# Designing a nanobody against an Imm33 domain protein

The target is an Imm33 domain-containing immunity protein from Bacillota, and the sequence used here may be just one domain of it. The binding site spans helices, strands and neighbouring loops.

Target sequence: MAATINSSYGACLVSKNIYNGKGKLKWCVREDSTRGVDNGWRFLSEIDSEEYLADSNNWCILAYESVIEIEPAVLAIYDMPVGTELTLMQEGKRKFFIDTNTGKEITLYK

The binder is a nanobody (VHH) of 114 residues.

Starting design: QVQLVESGGGLVQVGGSLRLSCVVSGSIGDDYLLGWYRQAPGKRREMVADILSSGSTNYAGSVKGRFTISRDNAKKTSYLQMNNVKPEDTGVYYCRLLSDDDYWGQGTQVTVSS

Backbone model:
Amino acid sequence: MAATINSSYGACLVSKNIYNGKGKLKWCVREDSTRGVDNGWRFLSEIDSEEYLADSNNWCILAYESVIEIEPAVLAIYDMPVGTELTLMQEGKRKFFIDTNTGKEITLYK
Amino acid sequence: QVQLVESGGGLVQVGGSLRLSCVVSGSIGDDYLLGWYRQAPGKRREMVADILSSGSTNYAGSVKGRFTISRDNAKKTSYLQMNNVKPEDTGVYYCRLLSDDDYWGQGTQVTVSS
Repeated sequence: MAATINSSYGACLVSKNIYNGKGKLKWCVREDSTRGVDNGWRFLSEIDSEEYLADSNNWCILAYESVIEIEPAVLAIYDMPVGTELTLMQEGKRKFFIDTNTGKEITLYK
Repeated sequence: QVQLVESGGGLVQVGGSLRLSCVVSGSIGDDYLLGWYRQAPGKRREMVADILSSGSTNYAGSVKGRFTISRDNAKKTSYLQMNNVKPEDTGVYYCRLLSDDDYWGQGTQVTVSS
């Protein structure tokens, strides 16, 4: 019997375009989860159409640590509550999140 | 019941190579993430690499260019080829399978010595 040992960050759903490197991580949404290991985070790429995202085959389940390796900025948002909707912005080398609904830049701590 | 069994760990000299294997047994769906994690004494378990059923891979920065993850879907096996090993690669290496559920192996020790 394989041991079920939870990672400290859990699992999340990620657009395959992000994992494959075809699109940059752009939008982050934290939803209620009905599954045990799912932390509720959903990560969408800048190139994802509505049609693409409507197809469940275009999503993959990743450990949160895998997303951090792809886009380190998401480490800082892990603890934000269910209902959070963020847009990742970049001005030059500076990356930051705004609340997608209000447009306000959010303050992130390590 | 899903079980993961790691093998291939052991003692390896700095700069050497080692290949780890992880065999998945039991009933599991067709699409799952296979990964390798490691834990050094006194440190948290960290991601090393993972691979989707499509063959797409992701690596921790500390191992990129030195380690290669691969999988054989027909044999339900994941491999971690460790090249040019360093003292900081010492630790227990765990195979992970992530689907709707999260499964871990028991771990295999890798010790890098000079």

Every structure and binding outcome here comes from computation, with nothing measured in the lab. Residues are numbered sequentially along each chain, not by an antibody scheme. Edits are always to the binder, and each variant is compared with the parent sequence, the best design up to that point.

## 1. D50T+S56Y+N58G

All three edits fall in CDR2. Binder D50 hydrogen-bonds to target Y19 and S66, and binder S56 to target Y19 and N20. Binder N58 rests against target Y19 and I70 and bonds to the backbone of target S66.

Computed binding drops sharply, and the variant has no reliable pose. Disturbing so many hydrogen bonds at once probably loosens CDR2, though no single edit can be blamed.

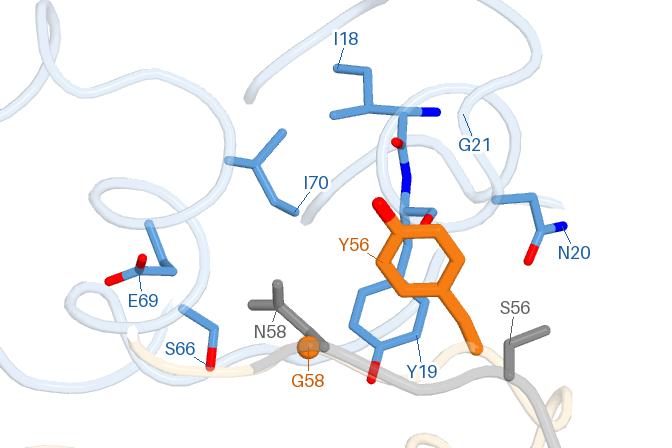
S56Y and N58G overlaid on the parent's pose near target Y19, N20, S66 and I70, with old side chains gray, new ones orange and target residues blue. Dashes in these pictures mark polar contacts in a single prediction; the description keeps to bonds found in a majority of the models.

## 2. T57V+Y59W+R96K

Binder T57 and Y59 in CDR2 only graze target Y19 and E69, respectively. Binder R96 in CDR3 lightly touches target S7, A63 and E65.

The variant is a much poorer predicted binder, with no dependable placement on the target. Such faint starting contacts do not explain the loss.

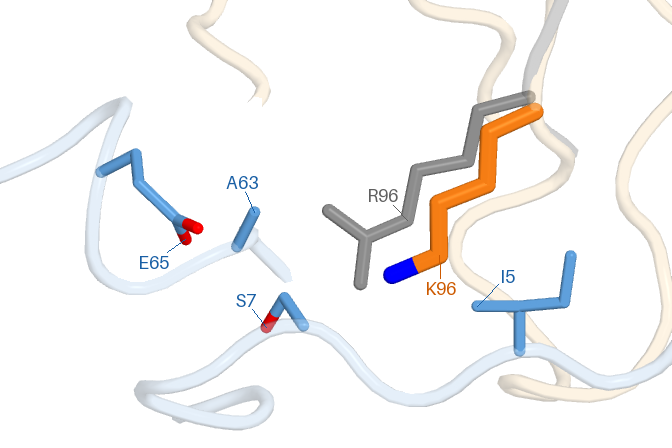
R96K overlaid on the parent's pose near target S7, A63 and E65.

## 3. N58L

Binder N58, a polar residue, lies against target Y19 and I70 while bonding to the backbone of target S66.

Computed binding goes up, and N58L joins the parent sequence. Leucine packs against target Y19, S66 and I70, and its backbone hydrogen-bonds to that tyrosine. The bond to the target S66 backbone is gone, as is binder D50's backbone bond to target Y19. A nonpolar side chain between a tyrosine and an isoleucine seems to repay those losses.

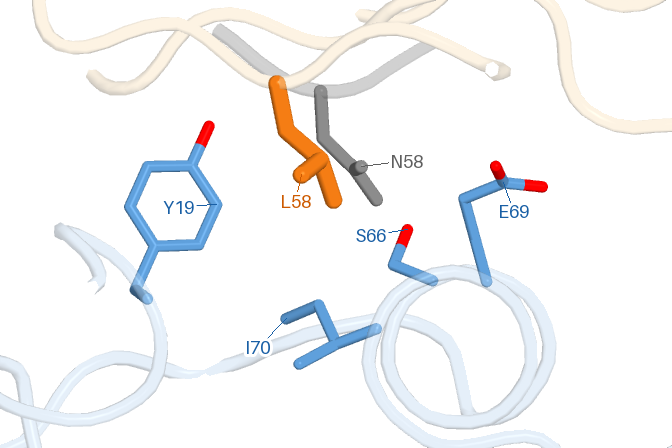
N58L beside target Y19, S66, E69 and I70.

## 4. D50H+D100Y+D102V

Three aspartates change. Binder D50 hydrogen-bonds to target Y19 and S66. In CDR3, D100 forms a salt bridge with target R35, and D102 brushes target S7 and V37.

This is a far poorer predicted binder, and its pose is uncertain. Histidine may be too bulky to reproduce the bonds of binder D50, but the CDR3 edits could also contribute.

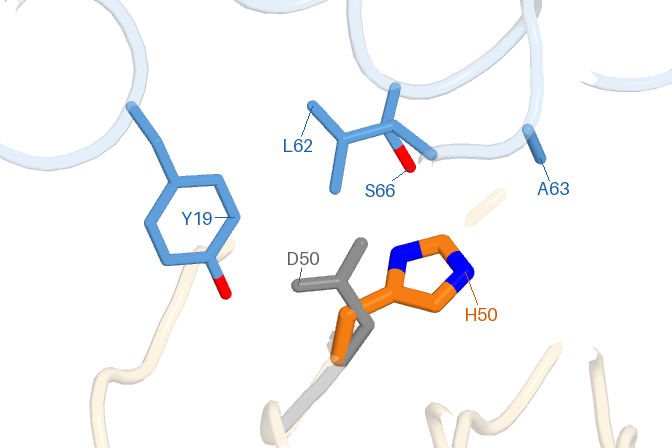
D50H overlaid on the parent's pose near target Y19, L62, A63 and S66.

## 5. S99R+D100N+D101T

In CDR3, binder S99 has no lasting target contact, D100 pairs with target R35, and D101 skims target V37.

Computed binding goes down. The pose shifts and the salt bridge disappears, leaving only light contacts: binder R99 with target I61, binder N100 with target G36 and V37, and binder T101 with target V37. Giving up an ion pair without gaining firm packing is a likely cost, and the new arginine may also be unwelcome near target R35.

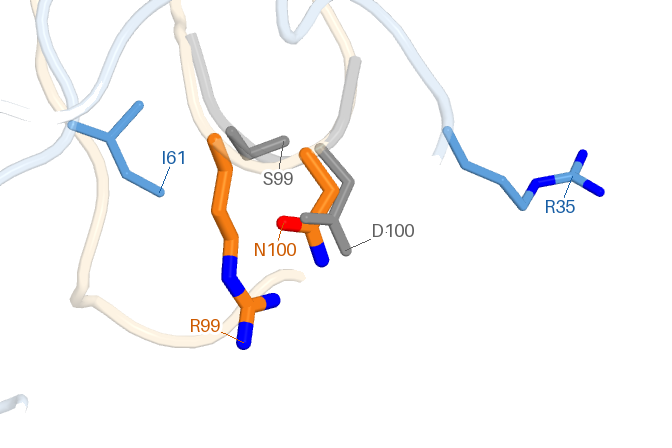
D100N and S99R near target R35 and I61.

## 6. S56F+L58Y+Y103I

Binder S56 and L58 both pack against target Y19 and bond to it through their backbones, and L58 also meets target S66 and I70. Binder Y103 in CDR3 makes no consistent contact.

The variant loses its defined pose and is a much poorer predicted binder. Two new aromatic rings may crowd the space around target Y19.

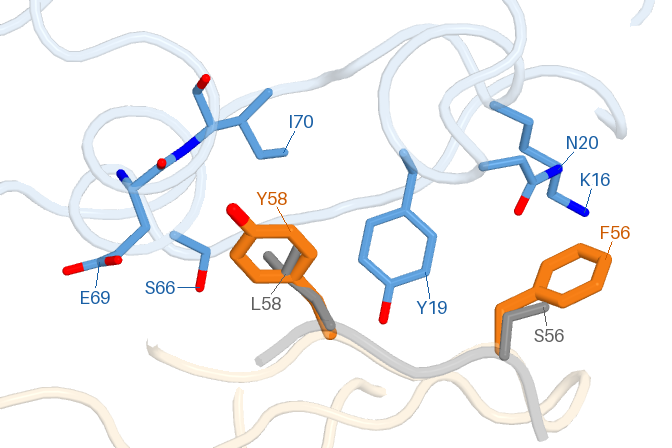
L58Y and S56F near target Y19, N20, S66 and I70.

## 7. L58M

Binder L58 sits against target Y19, S66 and I70. Methionine is similarly nonpolar, but longer and unbranched.

The result is a poorer predicted binder. Methionine keeps the same packing partners and the backbone bond to target Y19, so the contacts do not account for the difference. Its flexible chain may fit less snugly or cost more to hold still.

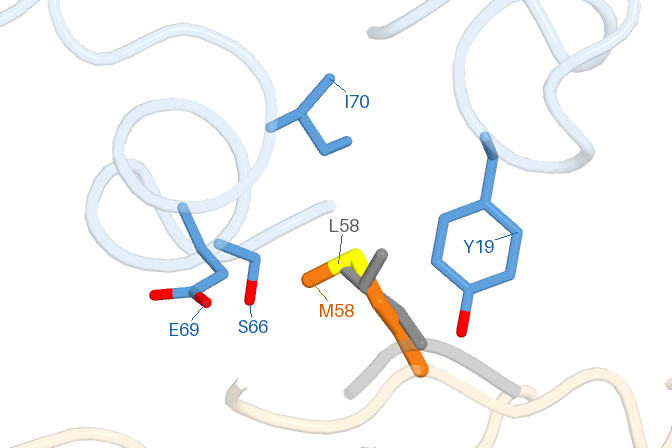
L58M beside target Y19, S66, E69 and I70.

## 8. R96K

In the current parent sequence, binder R96 hydrogen-bonds to target S7 and forms a salt bridge with target E65. Lysine keeps the positive charge.

Computed binding falls steeply, and no trustworthy pose emerges. Charge alone appears insufficient: arginine's broad guanidinium group can engage two partners more readily than lysine's single amine. This edit could by itself account for the outcome of variant 2.

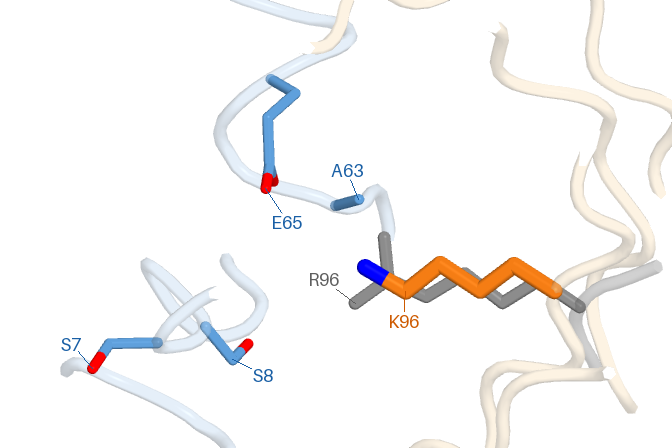
R96K near target S7, S8, A63 and E65.

## 9. D50L+Y59R+Y103N

Binder D50 hydrogen-bonds to target Y19 and S66. Binder Y59 has only a glancing contact with target E69, and binder Y103 has no stable one.

With these edits, computed binding goes far down and the binder's position is unresolved. Leucine's side chain cannot accept hydrogen bonds from the two target hydroxyls, which makes D50L the likeliest cause, though it is not tested alone.

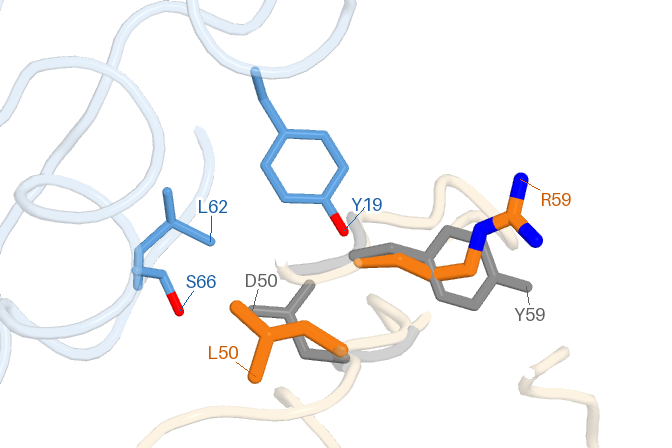
D50L and Y59R overlaid on the parent's pose near target Y19, L62 and S66.

## 10. L58F

Binder L58 occupies the space bounded by target Y19, S66 and I70. Phenylalanine offers a larger nonpolar surface.

It makes a far poorer predicted binder, lacking a credible pose. The rigid ring is probably too large here, as tyrosine may have been in variant 6. Together with the methionine result, this suggests that shape matters as well as hydrophobicity.

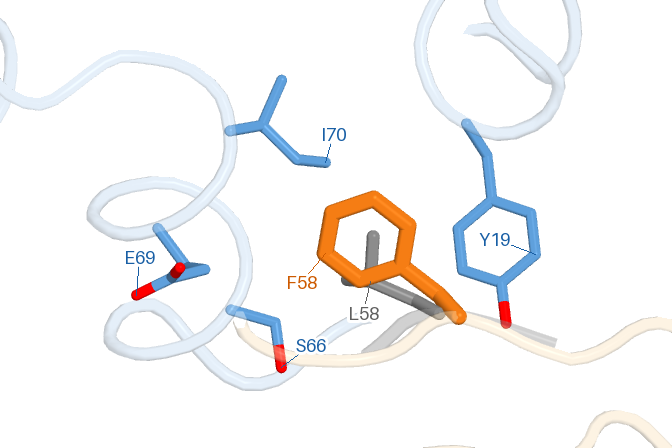
L58F near target Y19, S66, E69 and I70.

## 11. T57G+Y59H+L98I

Binder T57 and Y59 remain at the fringe of the interface, near target Y19 and E69. Binder L98 in CDR3 packs against target A11, L62 and A63.

The variant is a better predicted binder, and all three edits enter the parent sequence. The new glycine and histidine touch the target as lightly as their predecessors. Binder I98 keeps target A11 and A63 but no longer packs against L62, while binder D50 regains its backbone bond to target Y19. CDR2 may be seated better, but the gain cannot be assigned to one edit.

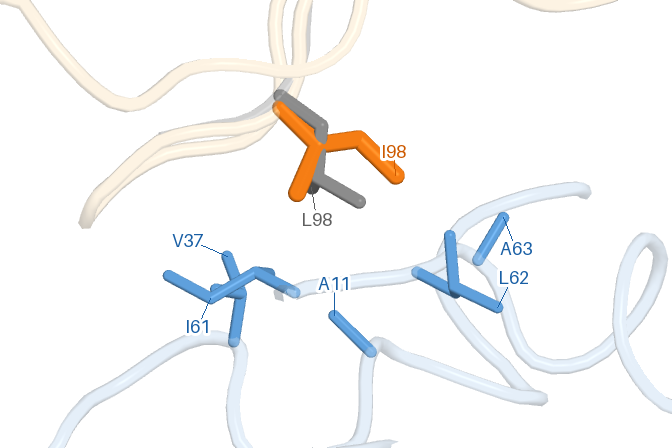
L98I among target A11, V37, I61, L62 and A63.

## 12. L33G+I51T+H59K

Binder L33 in CDR1 leans on target L62. In CDR2, binder I51 and H59 just reach target Y19 and E69, respectively.

Computed binding goes down by a wide margin, with no settled pose. Glycine may leave a gap beside target L62, and threonine could weaken the nanobody's own packing, since position 51 usually faces its core.

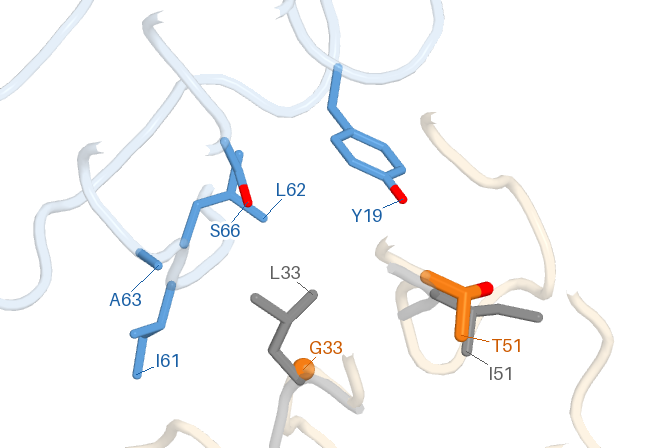
L33G and I51T near target Y19, I61, L62 and S66.

## 13. D50S+G57F+I98K

Binder D50 bonds to target Y19 and S66, binder G57 grazes target Y19, and binder I98 covers target A11 and A63.

A much poorer predicted binder results, and it cannot be placed with confidence. Each edit is a plausible cause: serine has less reach than aspartate, phenylalanine adds bulk where there was none, and lysine brings a charge to a nonpolar patch.

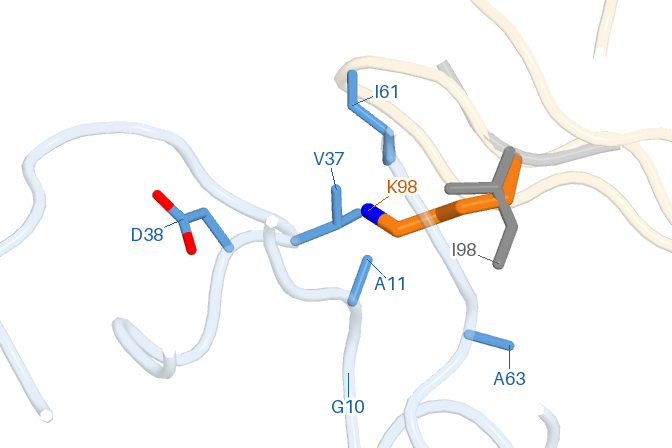
I98K overlaid on the parent's pose near target A11, V37, I61 and A63.

## 14. L52T

Binder L52 in CDR2 packs against both target Y19 and C60. Threonine is smaller and more polar.

Computed binding goes down sharply. Threonine still meets target Y19 but loses C60, and binder D50's backbone bond to target Y19 disappears too. The position seems to need enough nonpolar bulk to span both residues.

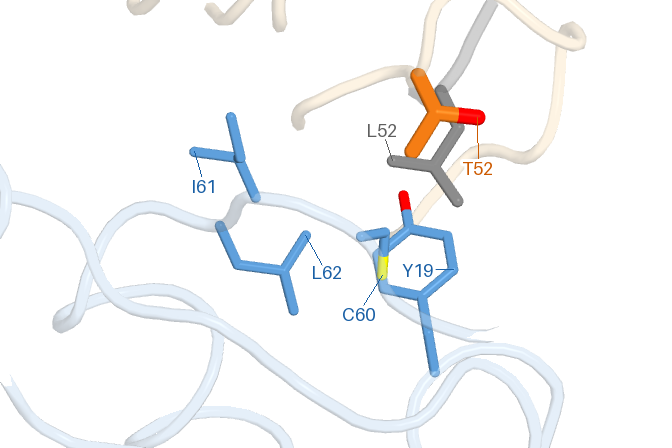
L52T near target Y19, C60, I61 and L62.

## 15. L58T+I98F+D101Y

Binder L58 contacts target Y19, S66 and I70, binder I98 rests on target A11 and A63, and binder D101 brushes target V37.

This variant is a far poorer predicted binder, with no clear pose. Threonine may underfill the space at position 58, while phenylalanine may overfill that at 98. Their effects cannot be separated from that of D101Y.

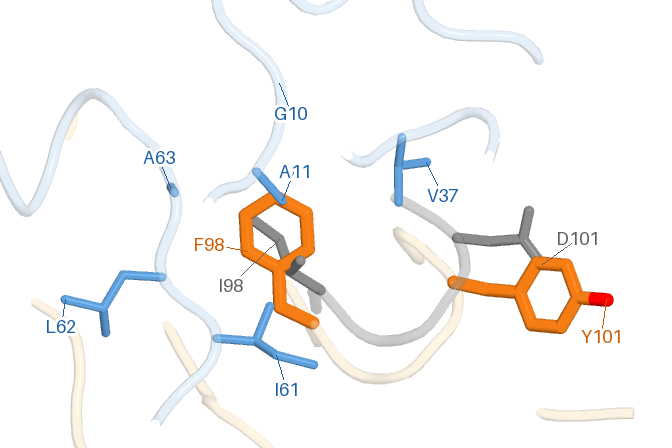
I98F and D101Y near target A11, V37, I61 and A63.

## 16. L33T+L52I+D100Y

Binder L33 lies against target L62, and binder L52 against target Y19 and C60. In this parent sequence, binder D100 only lightly touches target R35 and V37.

Computed binding rises, and the three edits are kept. Binder T33 hydrogen-bonds to the backbone of target I61, and binder I52 adds target K16 to its packing partners. Binder Y100 packs against target R35, D38 and I61 and forms a backbone-to-backbone bond with target V37. Binder I98 also gains contact with target L62.

Every edited position makes a new contact, so the credit may be shared. Isoleucine branches like threonine, which suggests that size or polarity was the trouble in variant 14. Tyrosine's fit at position 100 likewise points toward the other edits in variant 4, although that parent differed.

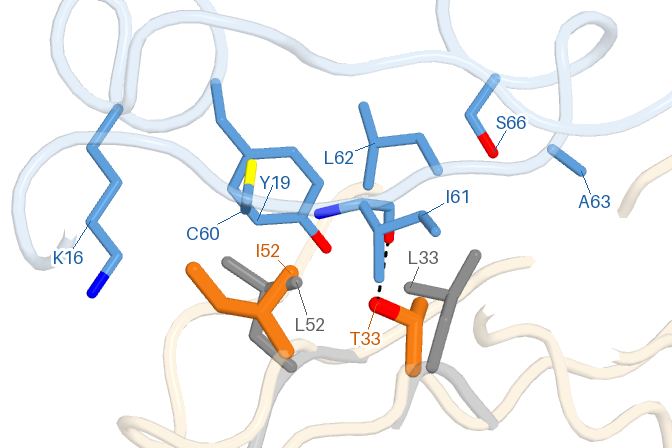
L52I and L33T near target K16, Y19, C60, I61 and L62.

## The best design and what the target wants

Variant 16 is the best design overall, carrying L33T+L52I+T57G+N58L+Y59H+L98I+D100Y. It is a far better predicted binder than the starting design, and its interface is modelled with confidence.

Final sequence: QVQLVESGGGLVQVGGSLRLSCVVSGSIGDDYTLGWYRQAPGKRREMVADIISSGSGLHAGSVKGRFTISRDNAKKTSYLQMNNVKPEDTGVYYCRLISYDDYWGQGTQVTVSS

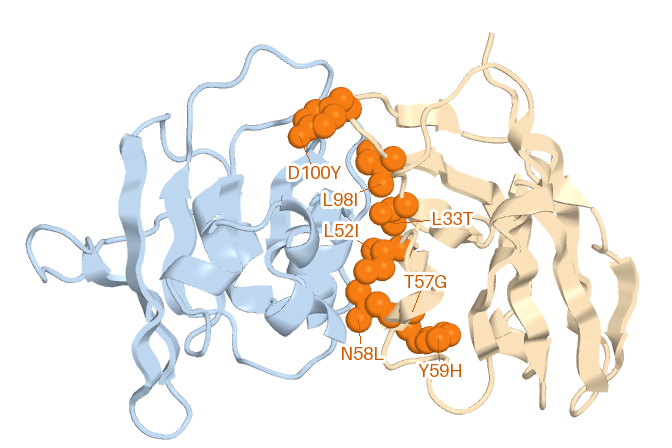
The whole final complex, with the target pale blue, the binder pale orange and side chains that differ from the start shown as orange spheres.

The predictions favor a CDR2 fitted closely around target Y19. Binder D50 and S56 supply hydrogen bonds, reaching target S66 and N20 as well. Positions 52 and 58 suit medium-sized, branched, nonpolar side chains: isoleucine or leucine at 52, toward target C60, and leucine at 58, toward target I70.

In CDR3, they favor arginine at 96 for target E65 and an aliphatic residue at 98 over target A11, L62 and A63. The best combination also has tyrosine at 100 against the target's R35–D38 loop and threonine at CDR1 position 33, bonding to the backbone of target I61. Unedited framework residues complete the interface: binder R44 and R45 meet target T4 and I5, while binder M47 and G61 contact target E69.

The clearest things to avoid, each computed to weaken binding on its own, are lysine at binder position 96, threonine at 52, and phenylalanine or, less severely, methionine at 58. Every variant replacing binder D50 is also a much poorer predicted binder, so the predictions favor keeping that aspartate, although it is only ever changed alongside other residues.